Scientist: How does a binder cover a patch of greasy side chains while also satisfying the acidic ones right beside it? That is the problem at this site on a UBC core domain-containing protein from Thraustochytriaceae.

The target sequence is: MANVIVPRSFKLLEELEQGEKGGGVPANHAGFISYGLNDSEDITLSYWNASIIGPQNTALGDRIYSLKIYCDESYPDHPPLVTFITKINMNGVDQNTGRCAKMPGWNRDCSIATCLCYLREQMVRASKLQQPPENSEY

The starting minibinder, 79 residues long, is: NLIERIKKIYQKAVRGDLEAQREFYQIMRELRRGADDDDDDDDDDDNELMKRLLKELKALIKESPNEEYKAYFERLLNQ

This is the structural model for those sequences.
């Protein structure tokens, strides 16, 4: 039995390809999550942008949330550092900076898409919290 | 020519050259698409070049001293 470890750059290149095709997310999040490099010329594959559409039938519904994501040199052993640009009142998000707490259960088989899906699921739980004005930013 | 250029890209990629790794990933992606297409297209010159390239890359990867990259690339080519 052989364990194949995906090198950092190739894992991120696979993720970039998936983000371009709209893949890498389960059907219940498909069409509501997008991600890609901040700069297509970033050869380090470190800086990413993402968007999440808030879940329907919630106070966050139809809002578009922009995020920035940083993958350090130890990715995917280290989780990505995820920061909301668009303000959100949600557990696990620093209300002064938009910085997200580490995703529970991160392991090296997880991905940027895994983090974004996790955050969108948390938005359902935040639905009863008073939200900042739509499109306000940190 | 094309084959020799790709071998140089591979050699840089296994040494950690990030731009070469991105270029090599793109080459591997195109080879996988070609293999899945099973295209009897009348463009025989492109098909023969692709088959020859795949053969040369499999040999190159098999001989690679970097076991981490070798294992990954072998999986990628075998899908």
């Amino acid at each position: 039995m052989a364990n194949v470890i995906v090198p950092r750059s190739f894992k991120l290149l696979e993720e970039l390809e998936q983000g371009e095709k709209g893949g890498g997310v389960p059907a219940n999040h498909a069409g509501f999550i997008s991600y890609g490099l901040n700069d297509s010329e970033d050869i380090t594959l470190s800086y990413w942008n993402a968007s999440i559409i808030g879940p329907q039938n919630t106070a966050l519904g139809d809002r578009i949330y922009s995020l920035k994501i940083y993958c350090d040199e130890s990715y995917p052993d280290h989780p990505p550092l995820v920061t909301f640009i668009t303000k959100i009142n949600m557990n696990g998000v620093d209300q002064n900076t938009g910085r997200c707490a580490k995703m529970p259960g991160w392991n090296r088989d997880c991905s940027i898409a895994t983090c974004l899906c996790y955050l969108r699921e948390q938005m359902v739980r935040a639905s009863k919290l008073q939200q900042p004005p739509e499109n306000s930013e940190y | 020519n094309l084959i020799e250029r790709i071998k140089k890209i591979y050699q840089k990629a296994v040494r950690g050259d990030l731009e070469a790794q991105r270029e090599f990933y793109q080459i591997m992606r195109e080879l996988r698409r070609g293999a899945d297409d099973d295209d009897d297209d009348d463009d025989d010159d492109d098909n023969e070049l692709m088959k020859r390239l795949l053969k040369e890359l499999k040999a190159l990867i098999k001989e690679s001293p970097n076991e981490e990259y070798k294992a990954y690339f072998e999986r990628l080519l075998n899908q």

Colleague: Every structure here comes from a model, and every effect on binding is predicted, not measured. The binder presents helices 2 and 4 to the target's N-terminal stretch, the helix that follows it and a nearby loop.

Scientist: In helix 4, the binder's Glu68 rests against the target's Pro7. What does E68V do?

Colleague: Computed binding stays about level, so the starting design remains the parent sequence. Valine touches the target's Ile5 instead, apparently an even trade.

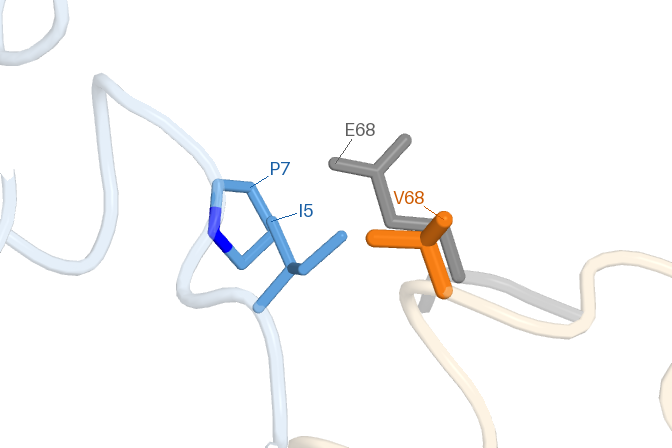
E68V beside target Ile5 and Pro7, with the old side chain in gray, the new one in orange and target residues in blue. The close-ups each come from a single predicted structure, whose polar contacts are dashed; the description keeps to bonds found in a majority of the models.

Scientist: The binder's Gln21, in helix 2, hydrogen-bonds to target Ser9. Both it and Phe73, in helix 4, lie against target Phe10. What about Q21A+F73V?

Colleague: Computed binding goes down sharply, and no reliable bound arrangement emerges. Shrinking both side chains probably uncovers Phe10 and sacrifices the hydrogen bond, though neither mutation can be blamed individually.

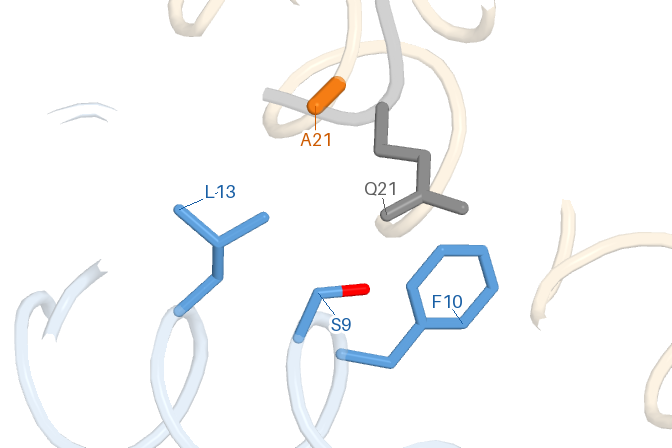
Q21A with target Ser9, Phe10 and Leu13.

Scientist: Arg29 in binder helix 2 forms salt bridges with target Glu17 and Glu20. Suppose it changes along with that same phenylalanine, in R29Y+F73L?

Colleague: This design sends computed binding far down, leaving the binder's placement uncertain. Tyrosine has no positive charge for the glutamates, and leucine has no ring to offer target Phe10. Either loss could matter, as could tyrosine's bulk.

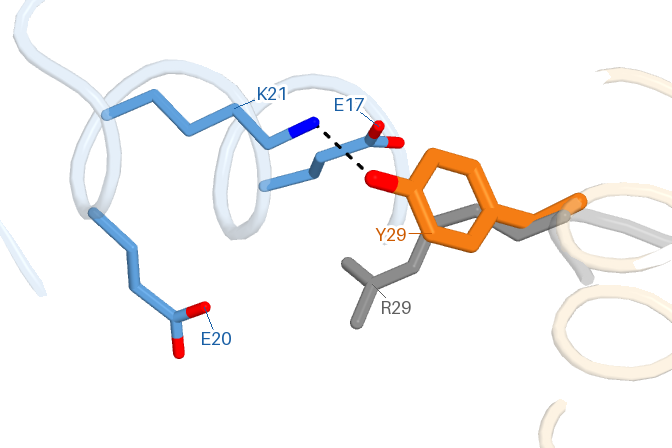
R29Y with target Glu17, Glu20 and Lys21.

Scientist: Tyr72 in binder helix 4 spans target Val6, Pro7, Phe10 and Glu14, and hydrogen-bonds to that glutamate. How does Y72Q fare?

Colleague: Down goes computed binding, by a wide margin, with no dependable model of the complex. Glutamine can make hydrogen bonds, but it likely cannot replace a broad ring lying across several nonpolar residues.

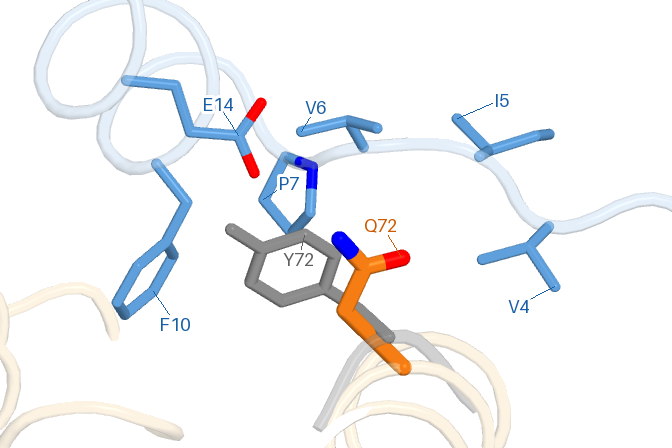
Y72Q laid onto the earlier design's pose, with target Val4, Ile5, Val6, Pro7, Phe10 and Glu14.

Scientist: Back at the binder's Glu68, next to target Pro7, what happens with E68T?

Colleague: Computed binding goes up, and this becomes the parent sequence. Threonine touches target Ile5. Valine does too, and also removes the charge, without any gain, so the contacts don't explain the difference. Perhaps a small polar group suits this position better.

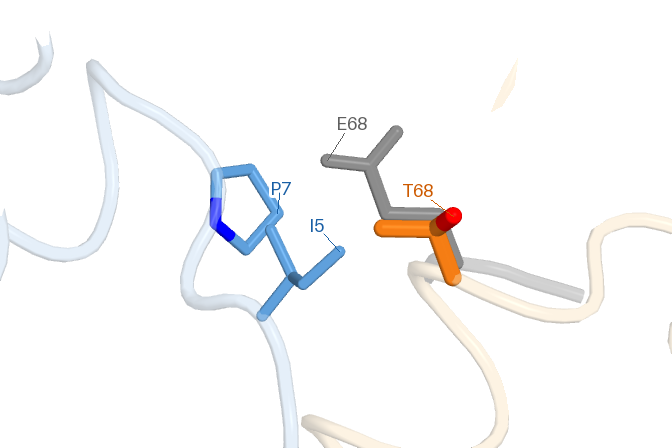
E68T with target Ile5 and Pro7.

Scientist: In this parent sequence, Leu18 of helix 2 sits against Thr44 in the target's loop. And L18Y?

Colleague: Computed binding goes down, so leucine stays. The tyrosine reaches target Ile43 as well as Thr44, and hydrogen-bonds to target Glu73. Elsewhere, binder Gln21 settles against target Ser9, but binder Arg29 loses its salt bridge to target Glu20. The larger ring may nudge the binder in a way that costs more than the new contacts repay.

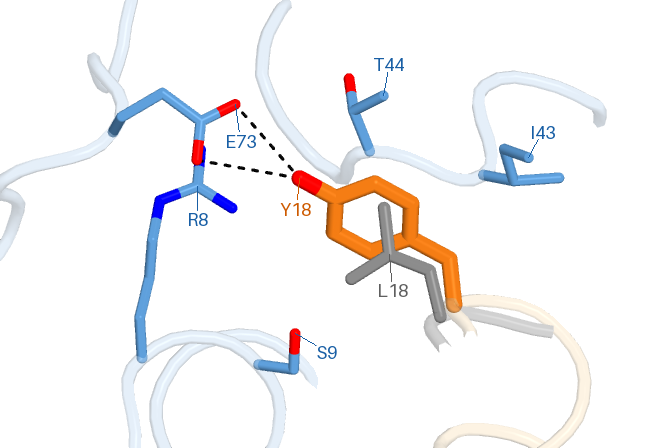
L18Y with target Arg8, Ser9, Ile43, Thr44 and Glu73.

Scientist: Tyr25 in binder helix 2 covers target Phe10, Leu13 and Glu14, with a hydrogen bond to Glu17. What comes of Y25M?

Colleague: It takes computed binding a long way down, and the binder cannot be placed with confidence. Methionine is hydrophobic, but this spot seems to need the flat ring, its hydroxyl or both.

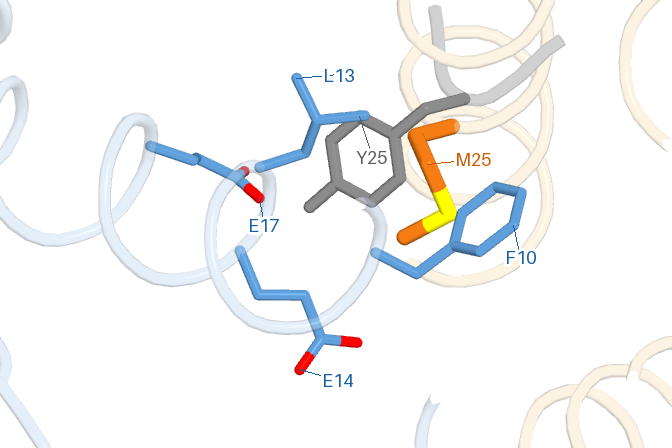
Y25M with target Phe10, Leu13, Glu14 and Glu17.

Scientist: R29Q+S64E changes the binder's Arg29, paired with target Glu17 and Glu20, and its Ser64, a loop residue with no lasting target contact. What is the result?

Colleague: Computed binding goes up, and both mutations join E68T in the parent sequence. Gln29 lies against Glu17 and hydrogen-bonds to it, while Glu64 finds no steady partner. The salt bridges from position 29 thus look dispensable here, but the gain could come from either mutation.

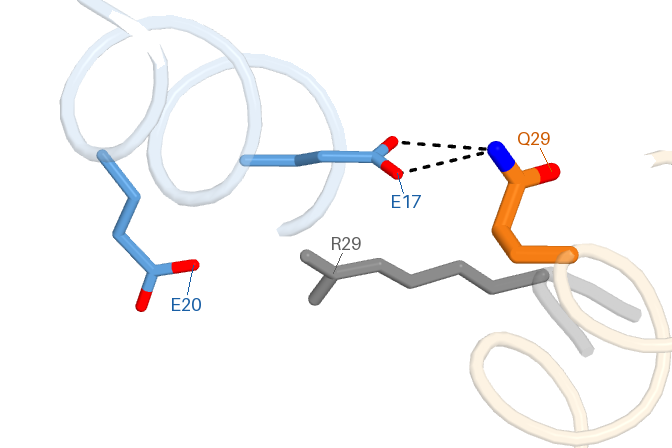
R29Q with target Glu17 and Glu20.

Scientist: Glu19 in binder helix 2 leans on target Ile43. What does E19L give?

Colleague: Little change in computed binding, and the parent sequence stands. Leucine only grazes Ile43, so its greasiness probably goes unused.

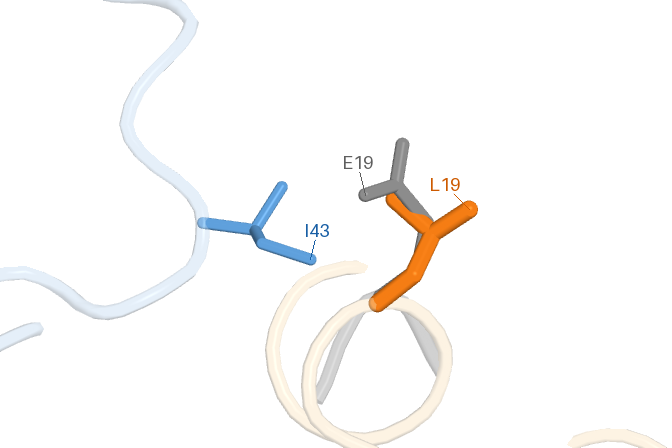
E19L with target Ile43.

Scientist: And E19L+A71D, which combines that mutation near Ile43 with one in helix 4, where binder Ala71 touches target Val4?

Colleague: Computed binding again holds roughly steady, and neither is kept. Leu19 has no consistent contact, Asp71 just brushes Val4, and binder Leu18 picks up target Ile43. These seem to be tolerant positions at the rim.

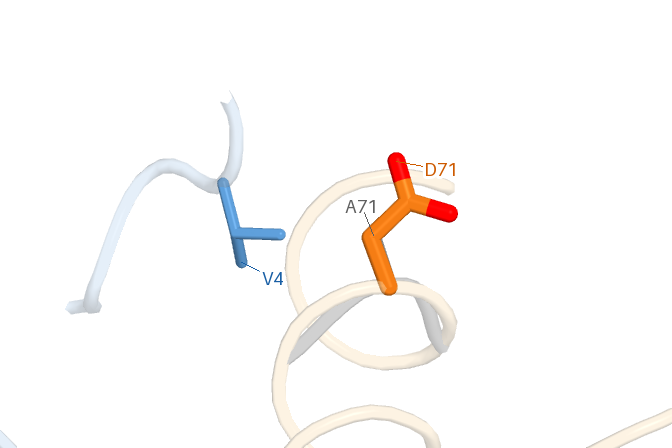
A71D with target Val4.

Scientist: The binder's Met28 is in helix 2 but has no regular contact with the target. How about M28L?

Colleague: Computed binding hardly moves, so methionine remains. Leucine does not engage the target either, and one nonpolar residue presumably stands in for the other.

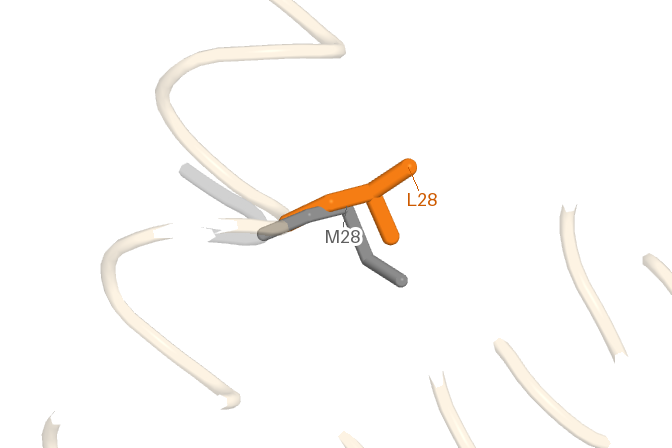
M28L, with no target residue near enough to draw.

Scientist: Asp36 lies in a binder loop, also without a steady target partner. What follows from D36N?

Colleague: The design matches the parent sequence in computed binding, more or less, and is set aside. Asparagine gains no contact, so the charge it removes is probably too distant to matter.

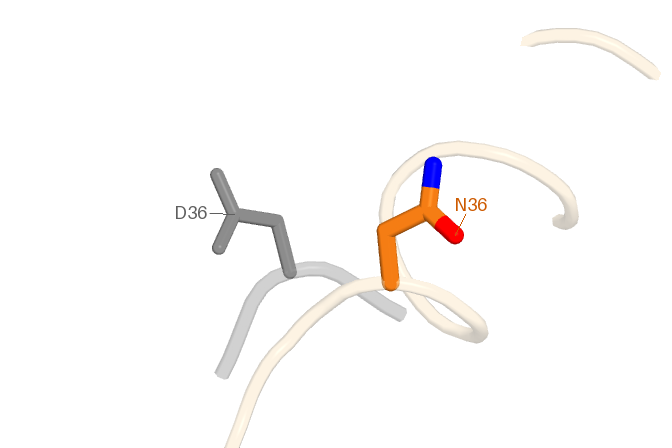
D36N, with no target residue in drawing range.

Scientist: R15K+D44E alters binder helices 1 and 3, at residues that keep no hold on the target. Does it register?

Colleague: Computed binding is essentially unchanged, and the pair is not carried forward. Both swaps preserve charge and neither creates a contact, which likely explains it.

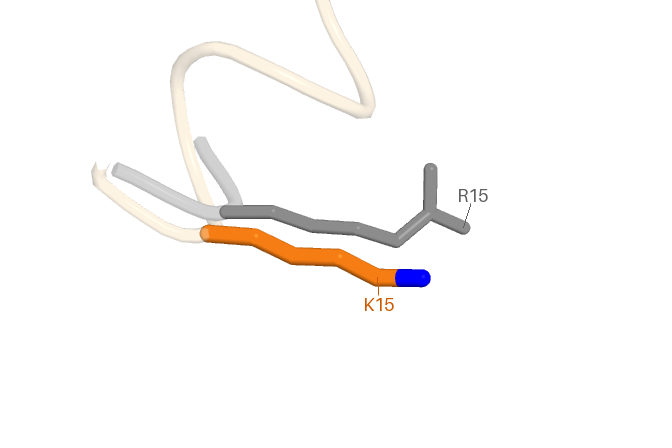
R15K, with no target residue close enough to show.

Scientist: Binder Gln21 meets target Ser9 and Phe10, while binder Tyr72 now covers target Val4 along with Val6, Pro7, Phe10 and Glu14. What does Q21T+Y72F do?

Colleague: Computed binding goes down steeply, with no trustworthy bound structure. Phenylalanine keeps the ring but cannot hydrogen-bond to Glu14, and threonine may be too short to bond with Ser9. Since they change together, this doesn't prove that the tyrosine hydroxyl is essential.

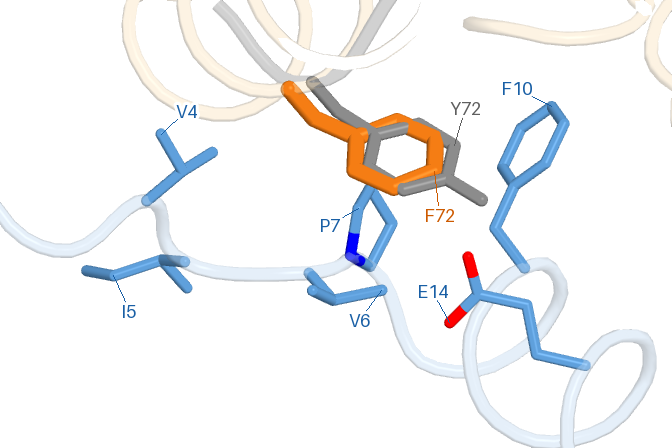
Y72F with target Val4, Ile5, Val6, Pro7, Phe10 and Glu14.

Scientist: Q29I+Y72L replaces that same tyrosine, along with the binder glutamine bonded to target Glu17. Where does it land?

Colleague: Computed binding goes down, and the parent sequence is retained. Ile29 touches Glu17 without the hydrogen bond, and Leu72 reaches only target Val6 and Phe10. Binder Thr68 and Arg75 let go of target Ile5 and Val4, respectively. Binder Leu18 gains target Ile43, and binder Arg32 forms a salt bridge with Glu17 but approaches the target's like-charged Lys21. A looser grip on the N-terminal stretch and the lost hydrogen bonds are plausible causes, with each mutation's share unknown.

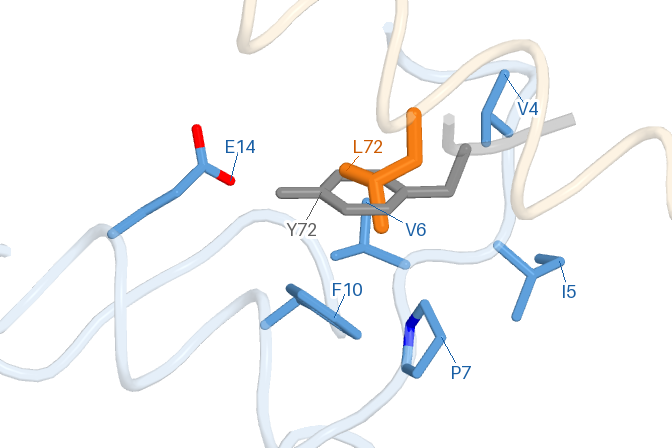
Y72L with target Val4, Ile5, Val6, Pro7, Phe10 and Glu14.

Scientist: Arg33 in binder helix 2 makes a salt bridge with target Glu17. What if R33E reverses the charge?

Colleague: Computed binding stays about where it is, and arginine is kept. Glu33 puts a negative charge near Glu17, so the contacts alone would suggest a penalty. Water may screen this pair.

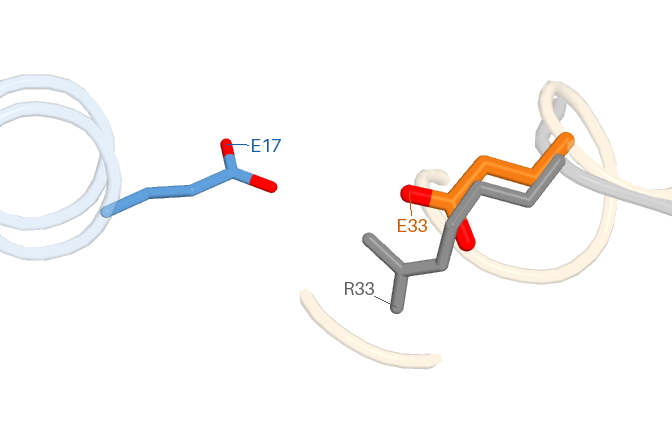
R33E with target Glu17.

Scientist: Arg22 in binder helix 2 rests on target Leu13 and hydrogen-bonds to the backbone of target Ser40. Arg75 in helix 4 lies against target Met1 and Val4. What about R22G+R75N?

Colleague: Computed binding goes down heavily, so both arginines stay. The binder docks differently, with Gly22 skimming target Pro7 and Asn75 against target Glu41. Glycine removes a long contacting side chain and may weaken the helix, while asparagine has less reach, but their effects can't be separated.

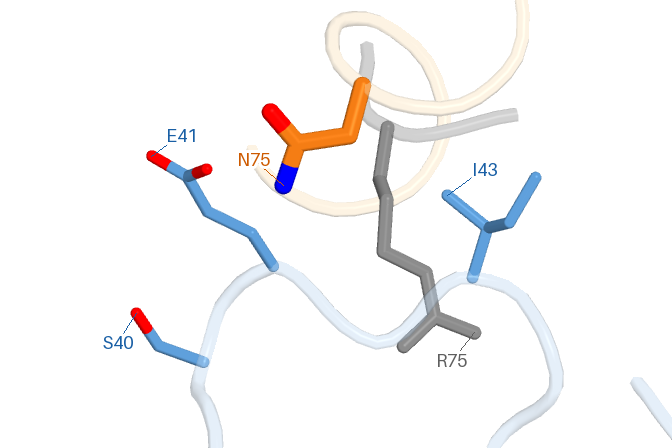
R75N with target Ser40, Glu41 and Ile43, the old binder laid onto the new pose.

Scientist: Which design is best overall?

Colleague: The one carrying E68T+R29Q+S64E. Its computed binding is far above that of the start, and its interface is predicted with confidence.

Its sequence is: NLIERIKKIYQKAVRGDLEAQREFYQIMQELRRGADDDDDDDDDDDNELMKRLLKELKALIKEEPNETYKAYFERLLNQ

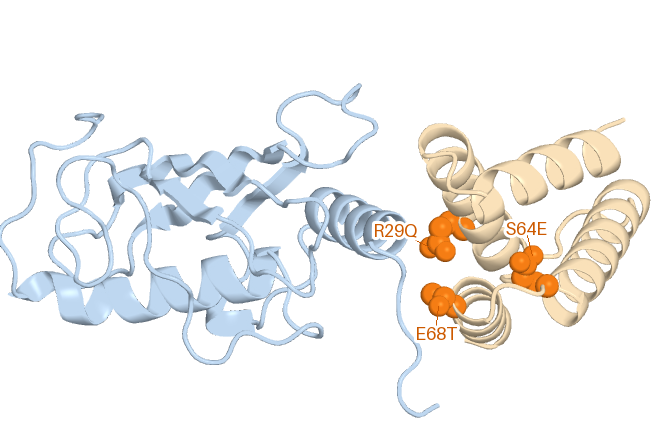
The whole final complex, with the target in pale blue, the binder in pale orange and side chains that differ from the start as orange spheres.

Scientist: So what does this target want from a binder?

Colleague: The predictions favor aromatic rings around target Phe10, supplied by binder Tyr25, Tyr69, Tyr72 and Phe73. The evidence is clearest for Tyr25 and Tyr72, which combine broad packing with hydrogen bonds to target Glu17 and Glu14. Tyr69 is untested. Phe73 is supported only by paired mutations, as are the long polar side chains of binder Gln21, Arg22 and Arg75, which reach target Ser9, Ser40 and the N-terminus.

Around that core, the predictions favor a small, polar threonine at binder position 68, leucine over tyrosine at 18, and a hydrogen-bonding glutamine at 29 together with glutamate at 64. They argue against trimming the rings or shortening those long side chains. They also offer little reward for making the rim greasier or for conservative swaps away from the interface.